# Reading side-chain changes in a minibinder interface

The target is a bacterial alkyl hydroperoxide reductase subunit C/thiol specific antioxidant domain-containing protein.

Target sequence: MERQTAPEWQTTAWLNTPDPLSLDRLRGQVVLLHAFQMLCPGCVASGIPQAQRVAKLFAGAPLAVVGLHTVFEHHEAMQLPSLRAFLHEYRVTFPVGVDAPGPEGSPMPQTMAAYNMRGTPTTLLFDAQGNLRKHAFGAHDDLLLGAEIQVLLSEVGNEEAASDLAPVQTPESAEPCSPEHCELGS

Starting minibinder sequence: GPLTPEEKRENRKSFRAFLRVAQSILARNQAMLKTAGGGIADMIRRMIPATKHLIRMAKRMLRLLQ

Predicted starting complex, target first:
């Protein structure tokens, strides 16, 4: 059985990196992608700090932590100049991509749509071959997330262990609505 | 590089919209706290300082763009 290849990210800008990033360019590394909006209280209060703790804890491991600013509401309030100020203010140093806008009439950006994200914050984990292994909306436990990352790190350079398992299943999503996260639409 | 007058005008417009939304979020969180209990109230209490920080950032940026 083959692992499914995840959709490539569609972005219009990148911050905190000299060149645009993609799943193809990050092959060989486990990837944590944190989808957020800077005006999402749950992203600011928990999601982004968790991504920063992950980046610090696994420093030196073949893990890339990447933010995706994926704006589906209040577009005029969340433009690139605000995002630059936000990343500086909150000392976000990991790379952040800006999700490409959707077609006319759709508030949903292209990467958000390609992954059928329900809102922000959303955490995606990709293995070193670019396969989607976690897709979770909302808040996540640090210990569980750390364990999930370590499993994926243990597979780096060991294709036999990864391919002997059943086809990778997307982890169950987090809860759809809570005060600490934003959900698309009503 | 320095902002053009048009870029400065657009940035002020964007930060004013940001400030308006952040203030609305703060007001909603404070209202929800009045009826929230337990773990949900604790989550809201953590979010309020973060939202207040966003408001301070927006006000500072608007002052710099005067």

All structures and binding outcomes described here come from computation, not from measurement.

## 1. M57Q

Changing the binder's M57, in helix 2, to glutamine is predicted to impair binding severely. The methionine lies against target A85, F86 and E89. The candidate cannot be placed reliably on the target, so its contacts are unknown, but a polar amide probably suits this largely nonpolar patch poorly. The start remains the running best.

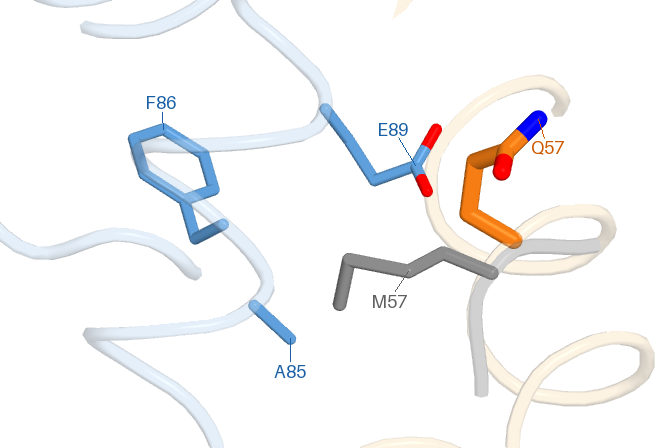
M57Q beside target A85, F86 and E89, with the old side chain gray, the new one orange and target residues blue. Each close-up shows one of several predicted models, with close polar atoms joined by dashes; only those that persist from model to model count as bonds in the text.

## 2. F15V

F15V, in helix 1, is predicted to impair binding. The phenylalanine spans target P81, S82 and A85, whereas valine only grazes S82, apparently too short to cover the surface. Binder R46 gains a salt bridge to target E180, but this does not seem to compensate, and F15 stays.

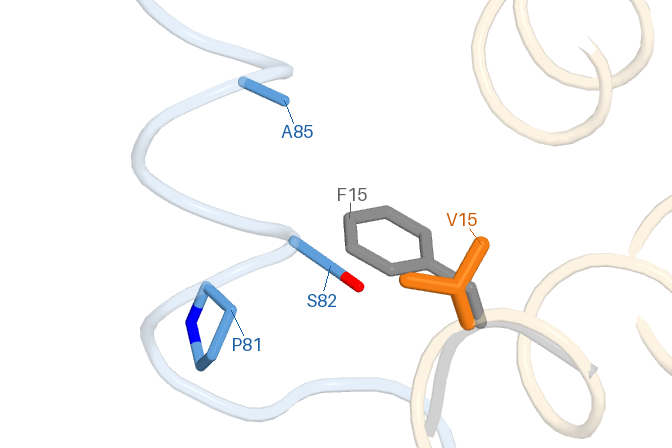
F15V with target P81, S82 and A85.

## 3. F18I

Predicted binding is impaired when F18, also in helix 1, becomes isoleucine. The ring reaches target M38, L39, A77 and S82, while isoleucine retains only A77 and S82. Other contacts shift too, but losing the hydrophobic M38 and L39 is a likely cause. F18 is kept.

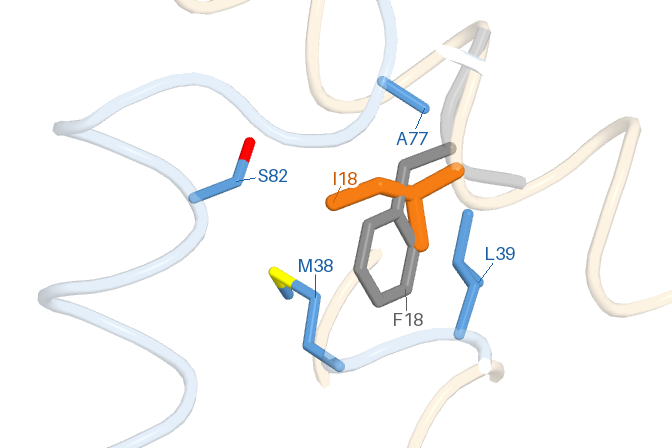
F18I among target M38, L39, A77 and S82.

## 4. N11F

The candidate carrying N11F is predicted to bind less well than the running best. Both side chains rest on target P81 from helix 1, so the ring finds no new partner, and the contacts leave the decline unexplained. The change is dropped.

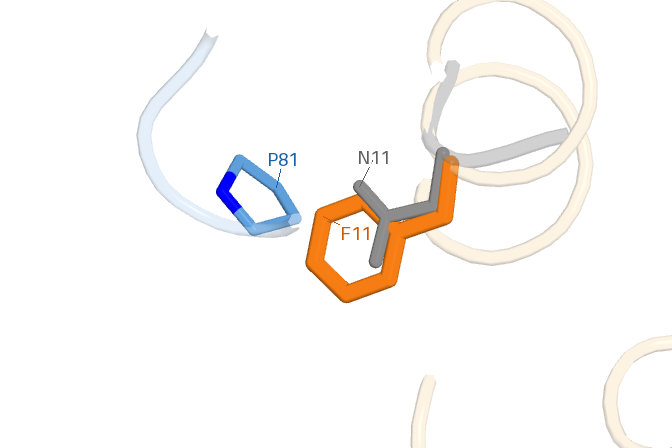
N11F next to target P81.

## 5. A17I

A17I leaves predicted binding about the same. Either helix 1 residue meets target E76 and A77. The extra bulk adds no partner, while binder F15 loses target P81 and binder F18 loses target S82. The running best keeps alanine.

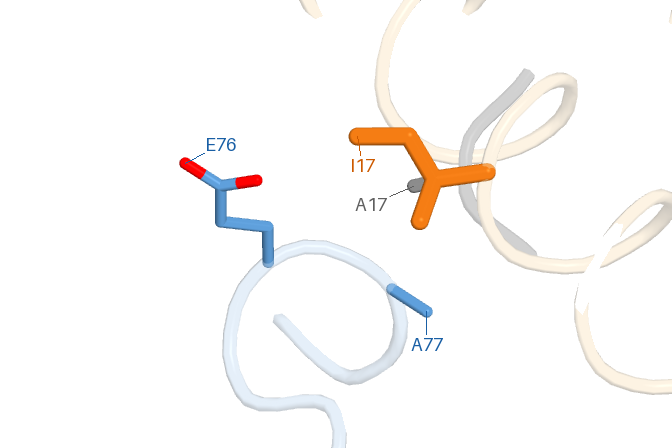
A17I beside target E76 and A77.

## 6. M47H

M47H, in helix 2, is predicted to improve binding. Methionine touches target P41, A45 and E180; histidine keeps P41 and E180 and trades A45 for G42. Glycine leaves its backbone accessible, and a closer fit there may explain the gain. This candidate becomes the running best.

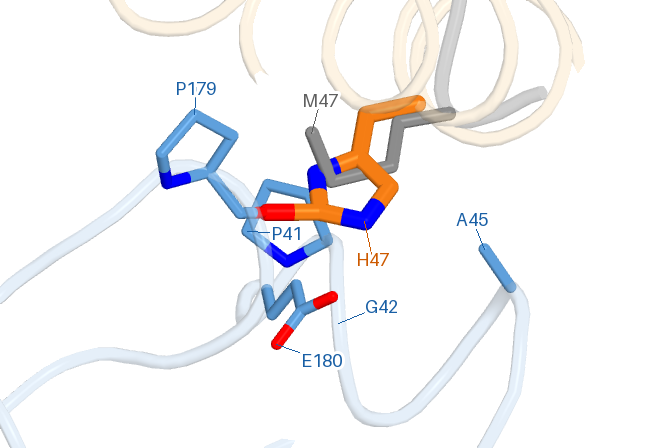
M47H with target P41, G42, A45 and E180.

## 7. S14D

Replacing S14 with aspartate is predicted to improve binding. In the running best, this helix 1 serine only brushes target E76, A77, Q79 and S82. Aspartate settles against Q79 and S82, hydrogen bonding to the backbone of both and to the S82 side chain. A carboxylate is a good acceptor, which plausibly suits this spot where a target loop enters a helix. D14 is carried forward.

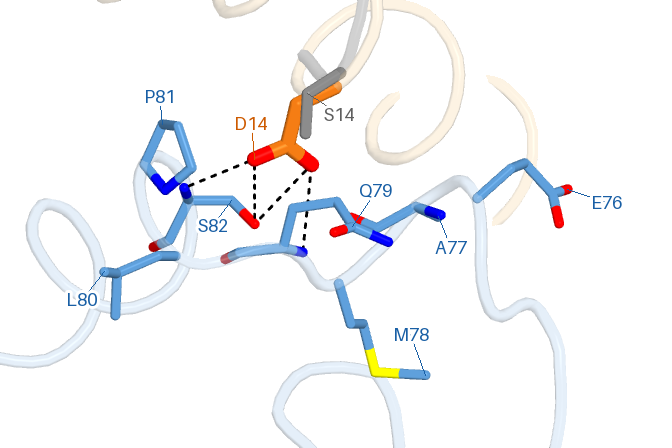
S14D along the target stretch from E76 to S82.

## 8. F18R

With F18R, the prediction is a large impairment of binding. Arginine still meets target L39 and A77 but gives up M38 and S82. Binder D14 also loses its hydrogen bond to target Q79, and binder I25 parts from target L39. Together with F18I, this suggests that the site needs both reach and a broad nonpolar face. F18 remains.

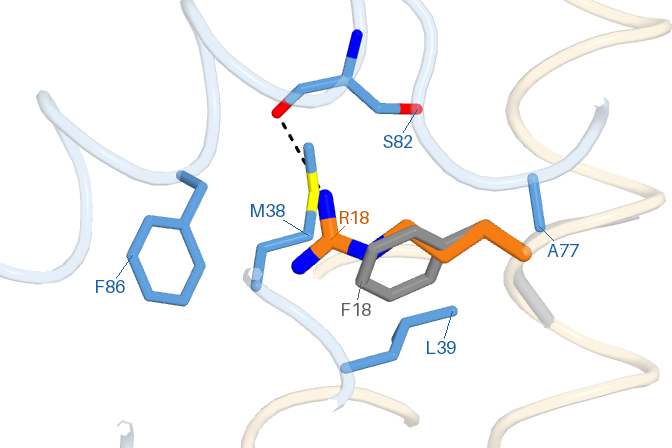
F18R near target M38, L39, A77, S82 and F86, with the old binder superimposed on the new pose.

## 9. A17I

On a running best that now holds D14 and H47, A17I is predicted to impair binding. Position 17 still touches target E76 and A77, and binder V21 gains A77, but binder D14 loses its hydrogen bonds to target Q79 and S82. A change tolerated earlier may be costly now because it disturbs a neighbor's precise geometry. Alanine is retained.

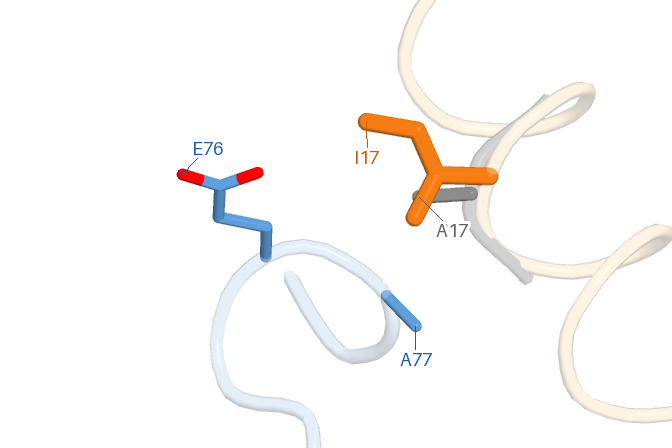
A17I against target E76 and A77.

## 10. I25W

I25W, in helix 1, is predicted to impair binding sharply. Isoleucine contacts target L39 and P41, and tryptophan only P41. In helix 2, binder A50 loses target A45 and binder L54 loses target L39, suggesting that the large ring unsettles the surrounding fit. The running best stands.

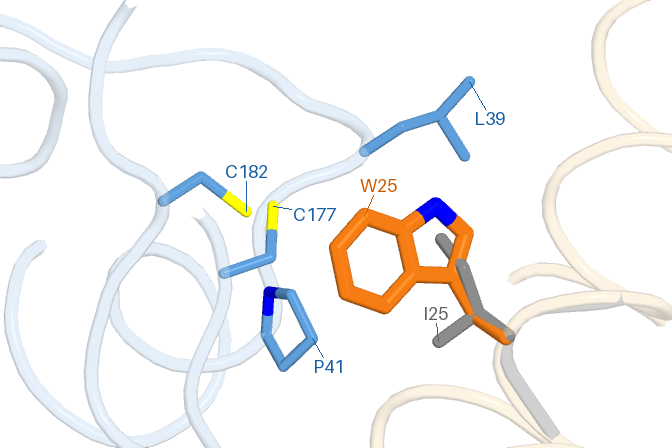
I25W near target L39, P41, C177 and C182, with the old binder overlaid on the new pose.

## 11. D14V, I44L and M57F

Together, D14V, I44L and M57F are predicted to improve binding. Valine gives up the aspartate's hydrogen bonds to target Q79 and S82 and leans on A77 instead. Binder position 44, in helix 2, has no lasting target contact before or after. Phenylalanine takes over the methionine's partners, target A85, F86 and E89. Elsewhere, binder F15, F18 and H53 lose packing against target P81, S82 and E89, respectively.

An aromatic ring may fill the space beside target F86 better, but no change is tested alone, so none can take the credit. All three enter the running best.

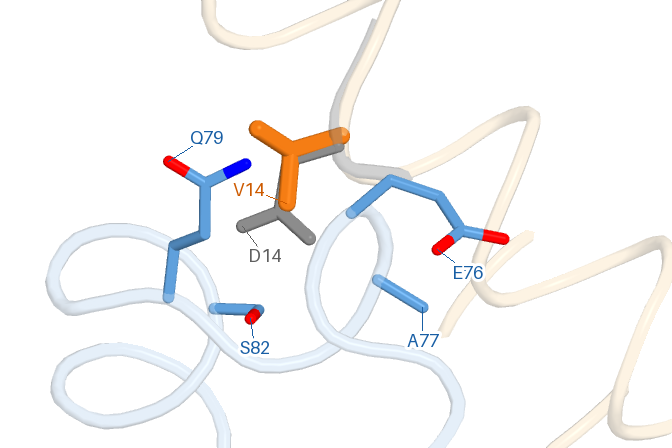
D14V with target E76, A77, Q79 and S82, the old binder aligned to the new pose.

## 12. N11Q, H47W and H53R

Combining N11Q, H47W and H53R makes little difference to predicted binding. Glutamine stays on target P81, and tryptophan on target P41 and G42. In helix 2, arginine keeps the histidine's contact with target Y90 and now hydrogen bonds to the backbone of target E89, but brings its positive charge near target R91. The effects could be individually small or could cancel. None of these changes is kept.

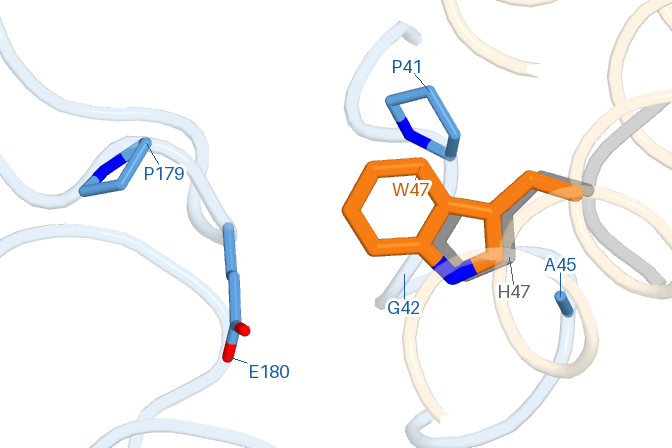
H47W with target P41, G42, A45 and E180.

## 13. L44V

Predicted binding holds steady with L44V. Neither side chain engages the target consistently, so shortening this one probably removes little from the interface. L44 stays.

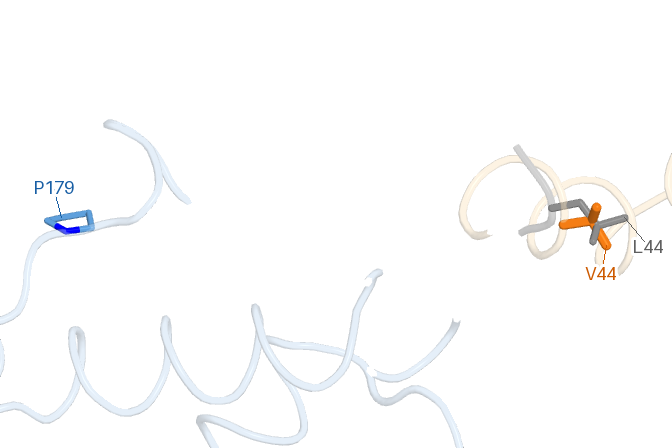
L44V shown with target P179.

## 14. V21T

V21T, in helix 1, is predicted to be about neutral for binding. Threonine has nearly valine's shape, which may be why it preserves the contacts with target L39 and H74. A salt bridge appears between binder R46 and target E180 without evident net benefit. The running best retains valine.

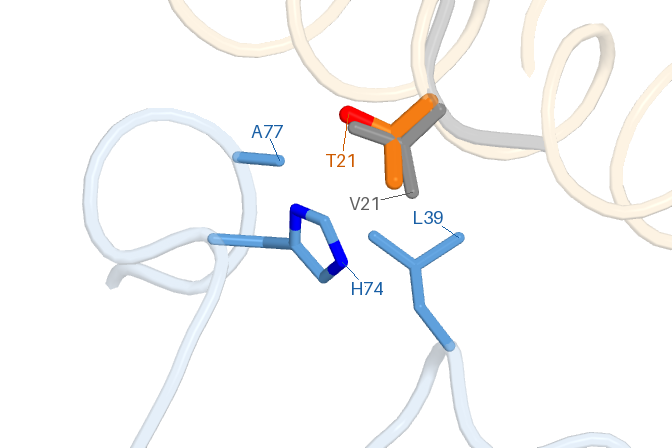
V21T beside target L39, H74 and A77.

## 15. L44Y

The L44Y candidate is predicted to bind about as well as the running best. Like leucine, the larger tyrosine finds no stable partner on the target, suggesting that this position contributes little. It is not adopted.

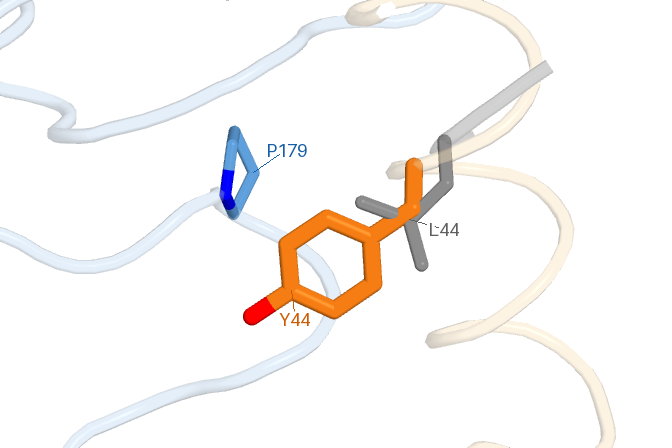
L44Y shown with target P179.

## 16. F15Y, L44I and A50L

As a set, F15Y, L44I and A50L are predicted to impair binding. Tyrosine keeps target S82 and adds a hydrogen bond to the backbone of target P81, but loses A85. Binder position 44 remains unengaged, and leucine at 50, in helix 2, touches target V44 and A45 as alanine does.

Binder H53 regains packing on target E89, while binder I25, H47 and L54 lose target P41, G42 and L39, respectively. Added bulk at 15 or 50 may displace the helices, though the two cannot be separated here. The set is discarded.

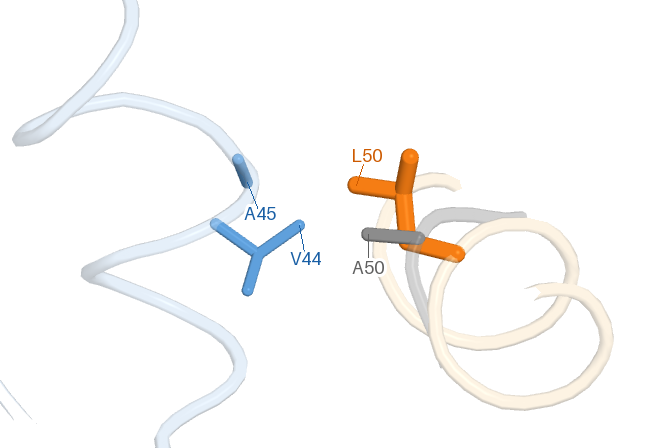
A50L against target V44 and A45.

## 17. H47E

No appreciable shift in binding is predicted for H47E. Glutamate keeps the histidine's contacts with target P41 and G42, and binder R20 gains a salt bridge to target E76. Reaching the proline and glycine may therefore matter more than having a ring. H47 is retained.

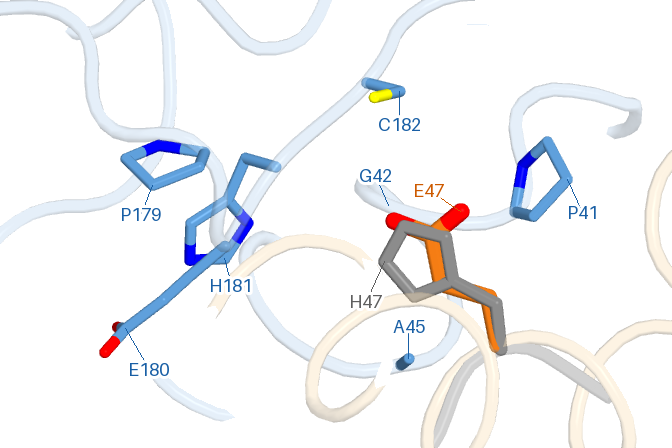
H47E with target P41, G42, A45 and P179 through C182.

## 18. I25Q

I25Q leaves predicted binding essentially level. Glutamine keeps target P41 and loses L39, just as tryptophan does. Since only tryptophan carries a heavy penalty, its bulk is a likelier cause than that lost contact alone. The running best keeps I25.

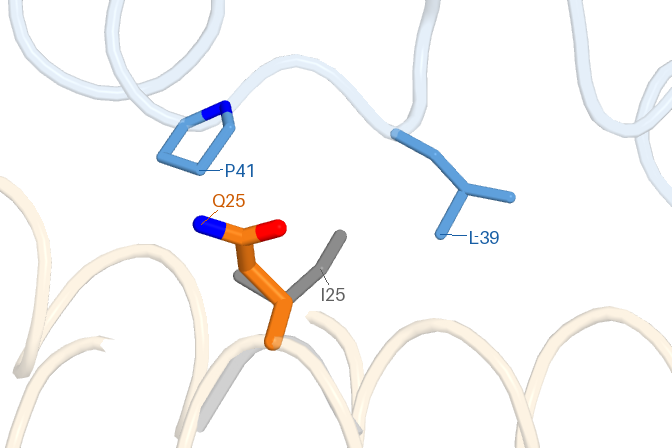
I25Q beside target L39 and P41.

## The final design and what the target favors

Candidate 11 is the best overall and is predicted to bind far better than the start, from which it differs by S14V, I44L, M47H and M57F.

Final sequence: GPLTPEEKRENRKVFRAFLRVAQSILARNQAMLKTAGGGIADMLRRHIPATKHLIRFAKRMLRLLQ

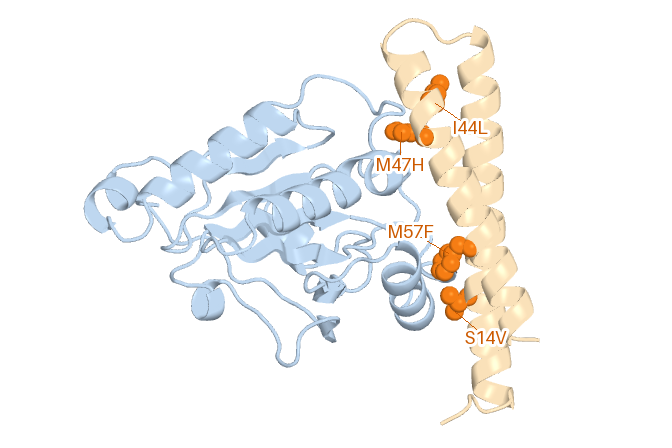
The final complex, with the target pale blue, the binder pale orange and side chains that differ from the start as orange spheres.

The predictions favor a mostly nonpolar face spread across both binder helices. On helix 1, they favor phenylalanine at 15, over target S82 and A85, and at 18, against target M38, L39 and A77. On helix 2, they favor a large hydrophobic residue at 57, beside target F86. Nearby, binder L54 contacts target L39, V44, F86 and Y90, and binder H53 and R60 make polar contacts with target E89, though none of these is varied alone.

Position 47 appears to accept varied side chains that reach target P41 and G42. Position 14 benefits from a hydrogen-bonding aspartate, although the best combination carries valine. Position 21 tolerates threonine, 25 tolerates glutamine, and 44 is permissive.

The predictions argue against shrinking the rings at 15 and 18, and against arginine at 18, glutamine at 57, phenylalanine at 11 and tryptophan at 25. They also favor keeping position 17 small when aspartate occupies 14.